User: The target is RelE, a bacterial addiction module toxin, and the binder is an antibody Fv.

Target sequence: MVEKRLLWSGTSKADLKAFPADARRVAGYQLWLVQLGRNPDDWKPLPTVGIGVKEIRIHTGREHRVIYIASFGEGIYVLHAFEKKTRKTSKPDLELAGSRLREVIRRHRAREAERR

Starting design: VH: DVQLQESGPSLVKPSQTLSLTCSVTGDSITDYSWSWIRKFPGNRLEYMGFVLSEANKSYNPSLKSRISITRDTSKNQYYLDLNSVTTEDTATYYCANRAGYYWGQGTLVTVSA VL: DIVLTQSPATLSVTPGNSVSLSCRASQSVKFILHWYQQKSHESPRLLIKYASIRVSGIPSRFSGSGSGTDFTLSINSVETEDFGMYFCQQTKEENWTFGGGTKLEIK

Co-folded model of the target and the binder:
């Protein structure tokens, strides 16, 4: 089975590495499932950020989230990784993921235009 | 907080379809993947399958020809249909989110002539 | 399917003593093993996720360990409310499976 690549937007890799050890290990496993074309164990869609955008929920005593999209052929984009401080994902976190997705889309369209 | 409640008949005749409803409150069913689990007499647990959407569901291979798990987002409910039941399908049926954090109270279904 | 074998089938203990419950997998499930408690007439309750991560609200006397094929649930200083059934579950491979359970009962 061929694993899809993980592609990291902005500071998302550093942010995930800064998770507490248990949260980092669980996040890594969930992303590995996605690399194999499988679903994470606990996730929800985030259509307000974009079609195909998903949020992995990680429960290890503290609450962490990993926002990603796997719709692109080059790999899986990890848009944002953060600790959830309130019951709802904060508007700044959703806006950051959205901004990073728009950059991914812009670069993807630029690559398509160069081929034409 | 998320709460789940099973409902449906407690007695089903052999060869009929067992149909159960899980009513979800406290959050939208579109925010989770949802499972059915059953517990047989003798305390054996069996994972039956899950639904995320019409295009994203999976069933226990031993049940694959008989089982259907569906959802209705407008009612915030999801469903189990198990066809062609036998007395071996007598069990307590639970609905739960796939990750296992939220469970219904369970409903005993007896399959008997 | 991955078979999970729990031992012992029944474990009798005096409250205040500590116990260990075993779960052995027929093949490696890495750390992707979970523990549930089910008391009489209740639904299962998730105790431990991913071998060793205690779920929020679960008392610190519960802990999990192990990886690969051999896993242990430990209960330090068993309390009377701890009596009941304990199940392990693997979610490493599709067709998720449960162990046969260990009954924890008062000695």
């Amino acid at each position: 089975m061929v694993e899809k690549r993980l592609l990291w937007s902005g500071t998302s890799k550093a942010d995930l590495k800064a998770f507490p050890a248990d949260a980092r290990r669980v996040a890594g496993y969930q992303l590995w499932l996605v690399q194999l074309g499988r679903n994470p164990d606990d996730w929800k869609p985030l259509p307000t950020v974009g079609i195909g955008v998903k949020e992995i929920r990680i429960h290890t005593g503290r609450e962490h989230r990993v926002i990603y999209i796997a719709s692109f052929g080059e790999g899986i984009y990890v848009l944002h990784a953060f600790e959830k401080k309130t019951r709802k994902t904060s508007k700044p976190d959703l806006e950051l993921a959205g901004s990073r997705l728009r950059e991914v889309i812009r670069r993807h369209r630029a690559r398509e235009a160069e081929r034409r | 907080d998320v709460q789940l409640q099973e409902s449906g008949p407690s007695l089903v005749k052999p060869s009929q379809t067992l149909s159960l409803t899980c009513s979800v409150t406290g959050d939208s069913i579109t925010d989770y993947s949802w499972s059915w689990i059953r517990k047989f007499p003798g305390n054996r647990l069996e994972y039956m399958g899950f639904v995320l959407s019409e295009a994203n569901k999976s069933y226990n291979p031993s049940l694959k020809s008989r089982i259907s798990i569906t959802r209705d987002t407008s009612k915030n409910q999801y469903y189990l249909d198990l066809n062609s039941v036998t007395t071996e399908d007598t069990a307590t049926y639970y609905c739960a989110n796939r990750a296992g954090y939220y469970w219904g109270q369970g409903t005993l279904v007896t399959v008997s002539a | 399917d991955i078979v999970l074998t729990q031992s012992p089938a029944t474990l009798s203990v005096t409250p205040g003593n500590s116990v260990s419950l075993s779960c052995r997998a027929s093949q490696s499930v890495k750390f992707i093993l979970h523990w549930y408690q089910q008391k009489s007439h209740e639904s299962p309750r998730l105790l431990i996720k991913y071998a060793s991560i205690r779920v929020s609200g679960i008392p610190s006397r519960f802990s999990g360990s192990g990886s690969g094929t051999d896993f242990t649930l430990s209960i330090n200083s068993v309390e009377t409310e701890d009596f009941g059934m304990y199940f392990c579950q693997q979610t490493k491979e599709e067709n998720w499976t449960f162990g046969g359970g260990t009954k924890l009962e008062i000695k």

What is the site like?

Expert: It spans a helical face including D22, R25, V26 and Y29, a loop from R38 to D42, and strand residues such as W43, K44 and R57. Numbering is sequential along each chain, and antibody residues are marked heavy or light. All structures and binding effects here are computed and would need testing in the laboratory.

User: What does heavy Y32R do in the first trial?

Expert: Heavy Y32, in CDR-H1, rests against target R57. The mutation ranks worse, so the start remains the working design. The arginine forms a salt bridge with target D42 but lies near R57, which loses its backbone hydrogen bond from heavy D31. Repulsion probably outweighs the new pairing.

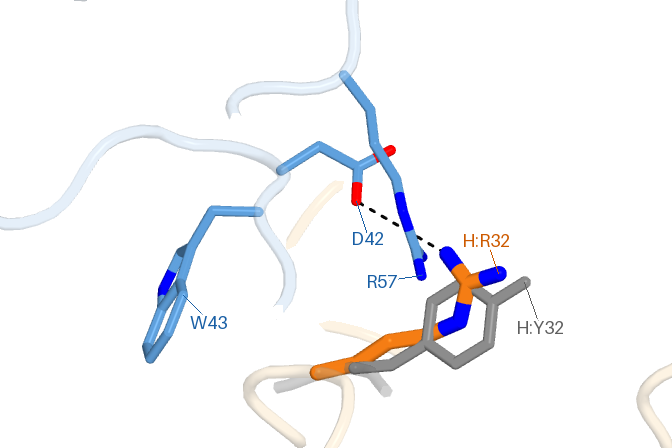
Heavy Y32R, with the old side chain gray, the new one orange, and target D42, W43 and R57 blue. Each close-up shows one of several predicted models, with close polar atoms joined by dashes; some don't hold up in repeat predictions, and the text doesn't count them.

User: And heavy D31N?

Expert: This CDR-H1 aspartate touches target K44, forms a salt bridge with it, and hydrogen-bonds to R57 through the backbone. Predicted affinity is about unchanged, and the aspartate stays. Asparagine keeps everything except the salt bridge, suggesting that the charge pair adds little.

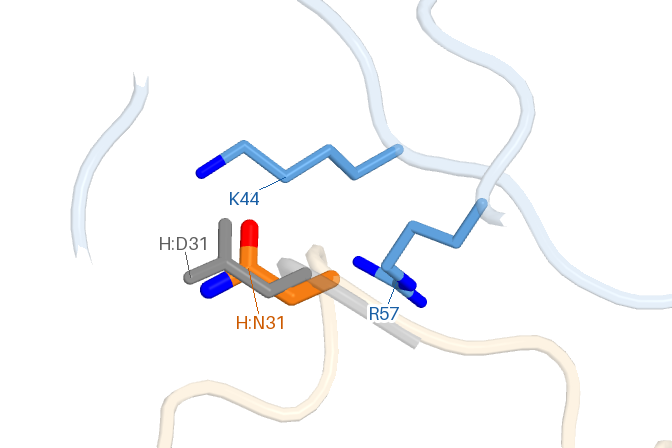
Heavy D31N with target K44 and R57.

User: What about heavy N56Y?

Expert: Heavy N56, in CDR-H2, hydrogen-bonds to target N39. The variant is inferior by the score and is dropped. Tyrosine finds no lasting contact, probably because it cannot place a polar group where the short amide sits.

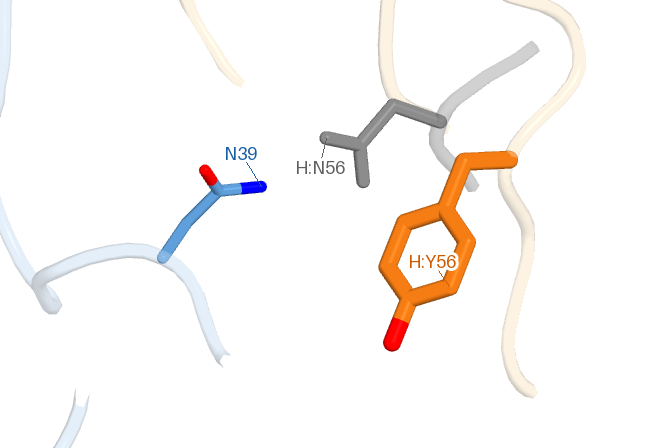
Heavy N56Y with target N39.

User: How does light F31H fare?

Expert: Light F31, in CDR-L1, lies against target R25 and Y29. The mutation ranks far worse and is discarded. The variant has no reliably predicted placement, so contacts cannot explain the result, though a smaller, more polar ring may cover this helix poorly.

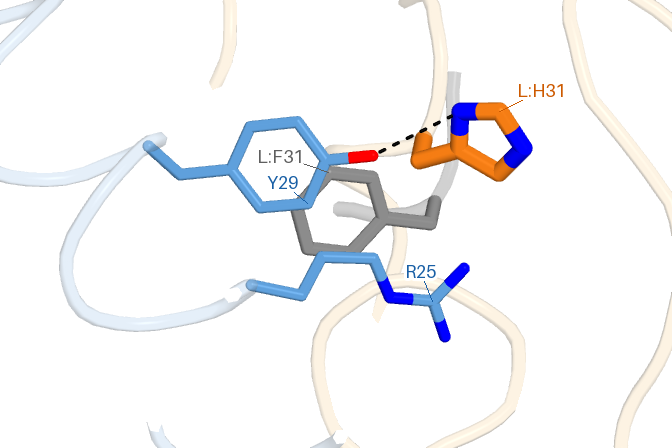
Light F31H with target R25 and Y29.

User: What happens with light I53F?

Expert: This CDR-L2 isoleucine sits against target D22 and T60. Predicted affinity is much lower, so isoleucine remains. The resulting complex is too uncertain to interpret, and crowding by the larger ring is only a guess.

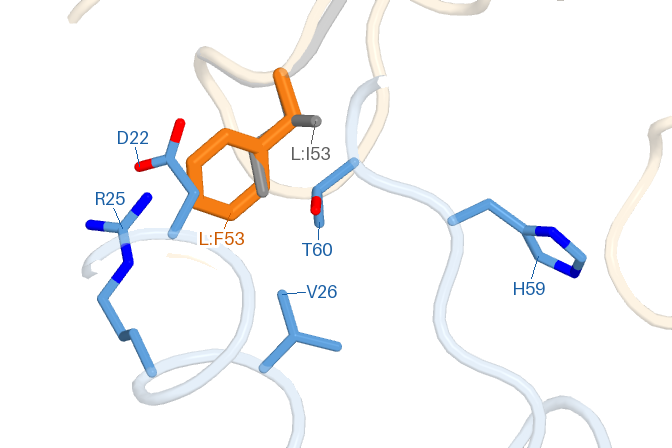
Light I53F laid onto the earlier design's pose, with target D22, R25, V26, H59 and T60.

User: And heavy Y32A?

Expert: This removes the ring lying on target R57. It is computed to be strongly unfavorable and is not kept. Alanine only grazes R57, and heavy N56 loses its hydrogen bond to target N39. Together with the arginine trial, this suggests the position needs a broad, uncharged surface.

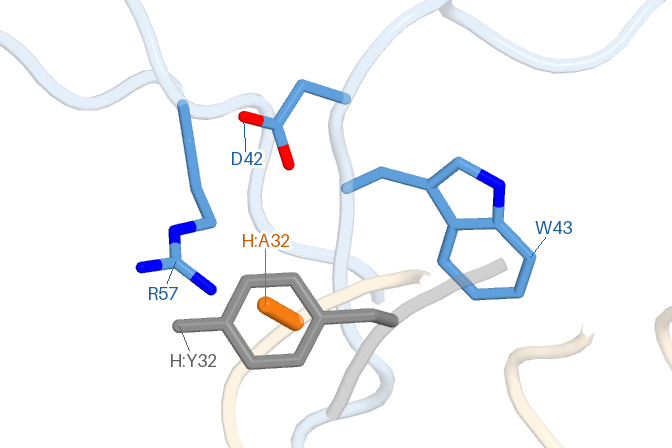
Heavy Y32A with target D42, W43 and R57.

User: What does light K92L do?

Expert: Light K92, in CDR-L3, only brushes target Y29 and R38. The predicted effect is positive, and leucine enters the working design. It lightly touches those residues and target W32, while the bond from heavy N56 to target N39 disappears. These contacts explain little, but removing a positive charge near target R38 may help.

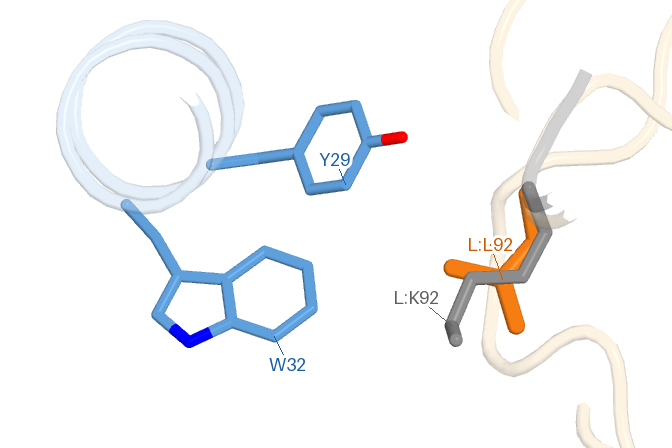
Light K92L with target Y29 and W32.

User: How about light W96R?

Expert: This CDR-L3 tryptophan makes marginal contact with target D41. The variant is superior by the score and becomes the working design. Arginine forms a salt bridge with D41, the likely source of the gain. Heavy N56 also regains its bond, heavy R98 hydrogen-bonds to the target P40 backbone, and light L92 settles against target W32.

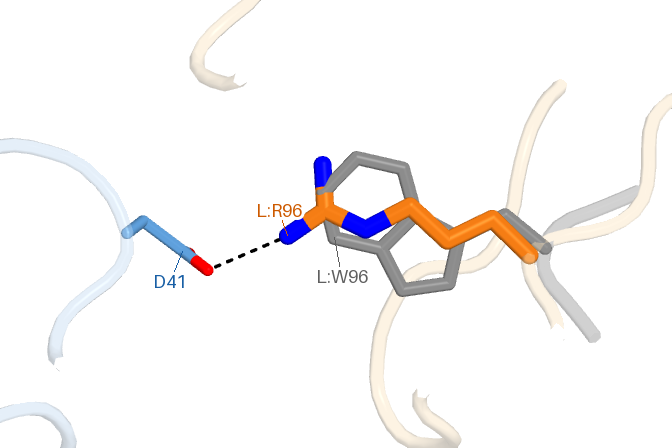
Light W96R with target D41.

User: And heavy L52Y?

Expert: Heavy L52, in CDR-H2, leans on target W43. Predicted affinity is higher, so the mutation is carried forward. Tyrosine reaches both W43 and P45 of the target, and aromatic rings often pair well with proline, which may explain the benefit. At target D41, heavy R98 gains a hydrogen bond to the backbone while light Y50 loses its bond.

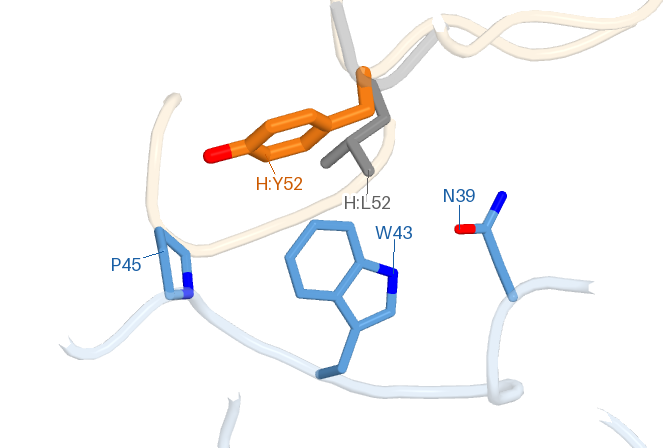
Heavy L52Y with target N39, W43 and P45.

User: What comes of light F31W?

Expert: The phenylalanine covers target R25 and Y29. The variant ranks about level with the working design and is not adopted. Tryptophan keeps both contacts and adds target V26, so phenylalanine apparently supplies enough surface already.

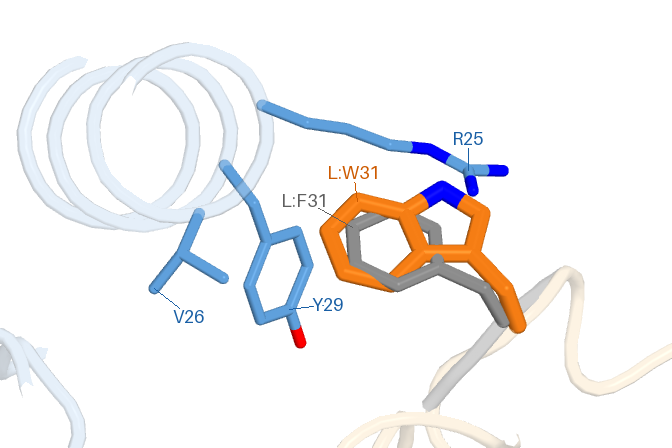
Light F31W with target R25, V26 and Y29.

User: And light F31L?

Expert: Here an aliphatic side chain replaces the same ring on target R25 and Y29. The predicted effect is negative, so phenylalanine stays. Leucine holds only Y29. Despite some new contacts, including light K30 and I32 on target W32, light Y50 loses its bond to target Q30 and light R96 its salt bridge. The substitutions here together point to a need for a large, hydrophobic aromatic ring.

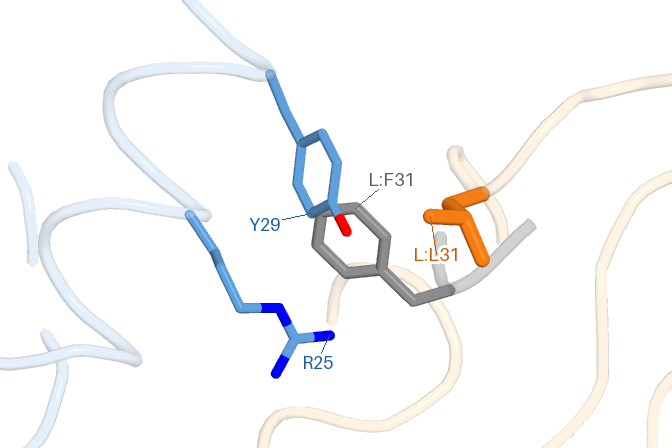
Light F31L with target R25 and Y29.

User: What about heavy D27G?

Expert: Heavy D27, in CDR-H1, has no persistent partner on the target. The mutation is computed to be roughly neutral and is left out. Glycine finds no partner either. Heavy D31 loses its salt bridge to target K44, again suggesting that this pairing is dispensable.

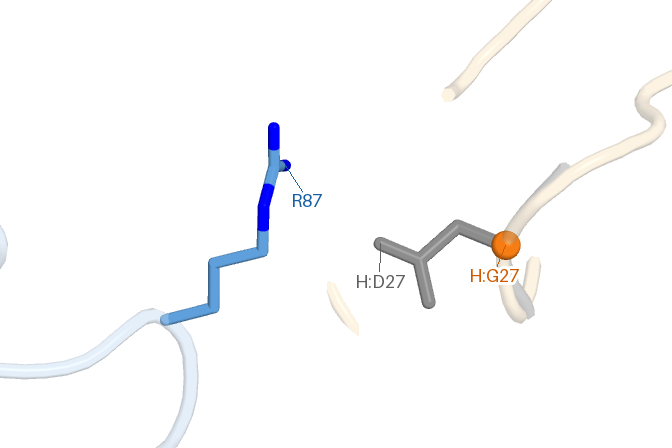
Heavy D27G with target R87.

User: How does light L92V compare?

Expert: In the working design, light L92 now contacts target Y29 and makes a backbone hydrogen bond to target R38. The two designs are comparable by the score, and leucine is retained. Valine keeps the backbone bond, but neither it nor light Y50 rests on Y29, while light Y50 regains its bond to target D41. Shedding the lysine may matter more here than exact packing.

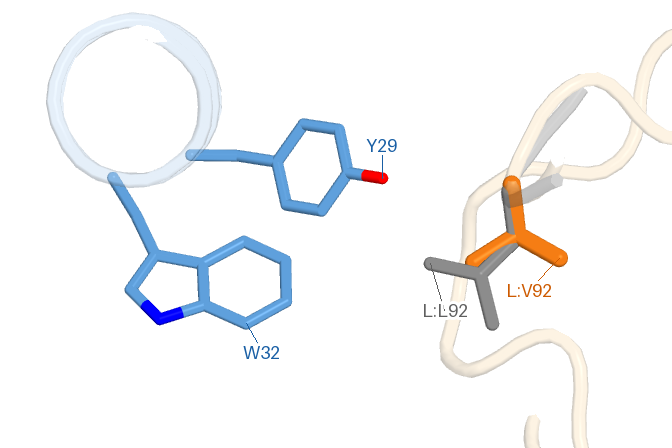
Light L92V with target Y29 and W32.

User: What does light R96Y do?

Expert: Light R96 pairs with the charge of target D41. The mutation ranks worse, so arginine remains. Tyrosine scarcely reaches D41, and heavy Y52 leaves target P45. Heavy R98 loses its bonds to the target backbone and sits near the like-charged target R38. With both aromatics trailing arginine, positive charge seems to be what counts.

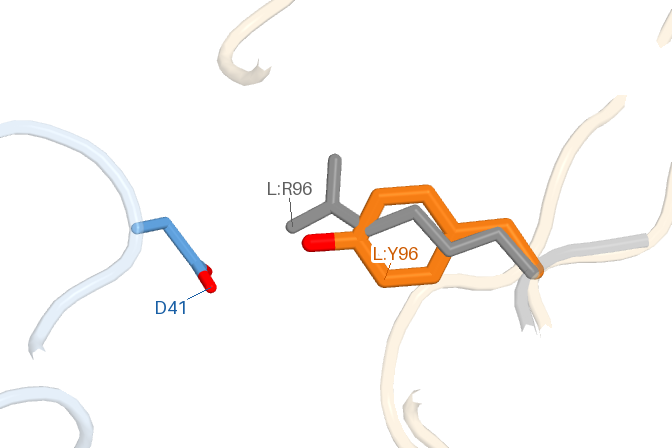
Light R96Y with target D41.

User: And light Y50V?

Expert: Light Y50, in CDR-L2, lies across target V26 and Y29 and hydrogen-bonds to Q30. Predicted affinity is far lower, and the working design stands. Valine retains only Y29, which light L92 stops contacting. A new hydrogen bond from light S52 to target R25 does not compensate. Valine probably lacks both the reach and the hydroxyl this spot uses.

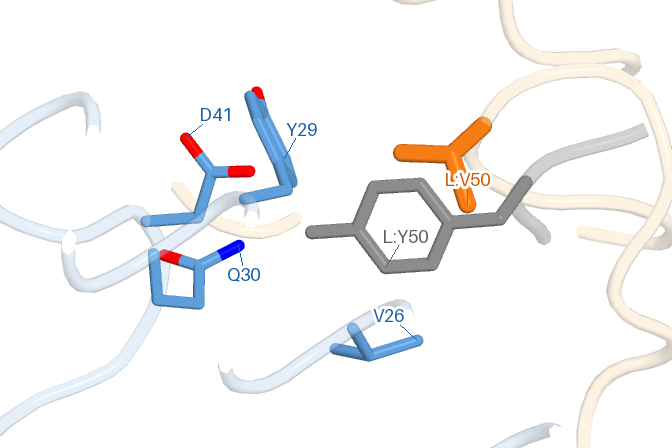
Light Y50V with target V26, Y29, Q30 and D41.

User: Which design is best overall?

Expert: The one carrying light K92L, light W96R and heavy L52Y. It ranks far better than the start, and its interface is predicted with confidence.

Final design: VH: DVQLQESGPSLVKPSQTLSLTCSVTGDSITDYSWSWIRKFPGNRLEYMGFVYSEANKSYNPSLKSRISITRDTSKNQYYLDLNSVTTEDTATYYCANRAGYYWGQGTLVTVSA VL: DIVLTQSPATLSVTPGNSVSLSCRASQSVKFILHWYQQKSHESPRLLIKYASIRVSGIPSRFSGSGSGTDFTLSINSVETEDFGMYFCQQTLEENRTFGGGTKLEIK

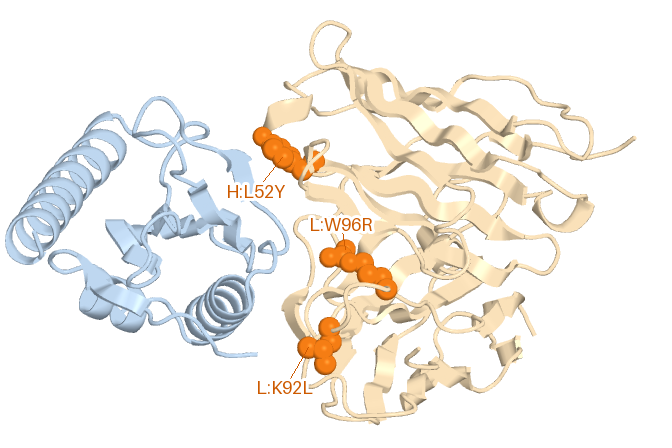
The whole final complex, with the target pale blue, the binder pale orange, and side chains that differ from the start as orange spheres.

User: What does this target want from a binder?

Expert: The predictions favor aromatic cover on both the helix and the strands. On the helix, that means phenylalanine or tryptophan at light 31 over target R25 and Y29, and tyrosine at light 50 reaching target V26 and Q30. On the strands, it means tyrosine at heavy 32 against target R57 and at heavy 52 across target W43 and P45.

Along the loop, they favor arginine at light 96 for target D41, asparagine at heavy 56 for target N39, and leucine or valine at light 92 near target R38. Light K49 and E94 also form modelled salt bridges with target D41 and R38, respectively, though no trial tests them. The charges at heavy 27 and 31 appear optional.

The predictions argue against shrinking the aromatic contacts, putting bulky rings at light 53, light 96 or heavy 56, and placing positive charge beside target R57 or, more tentatively, R38.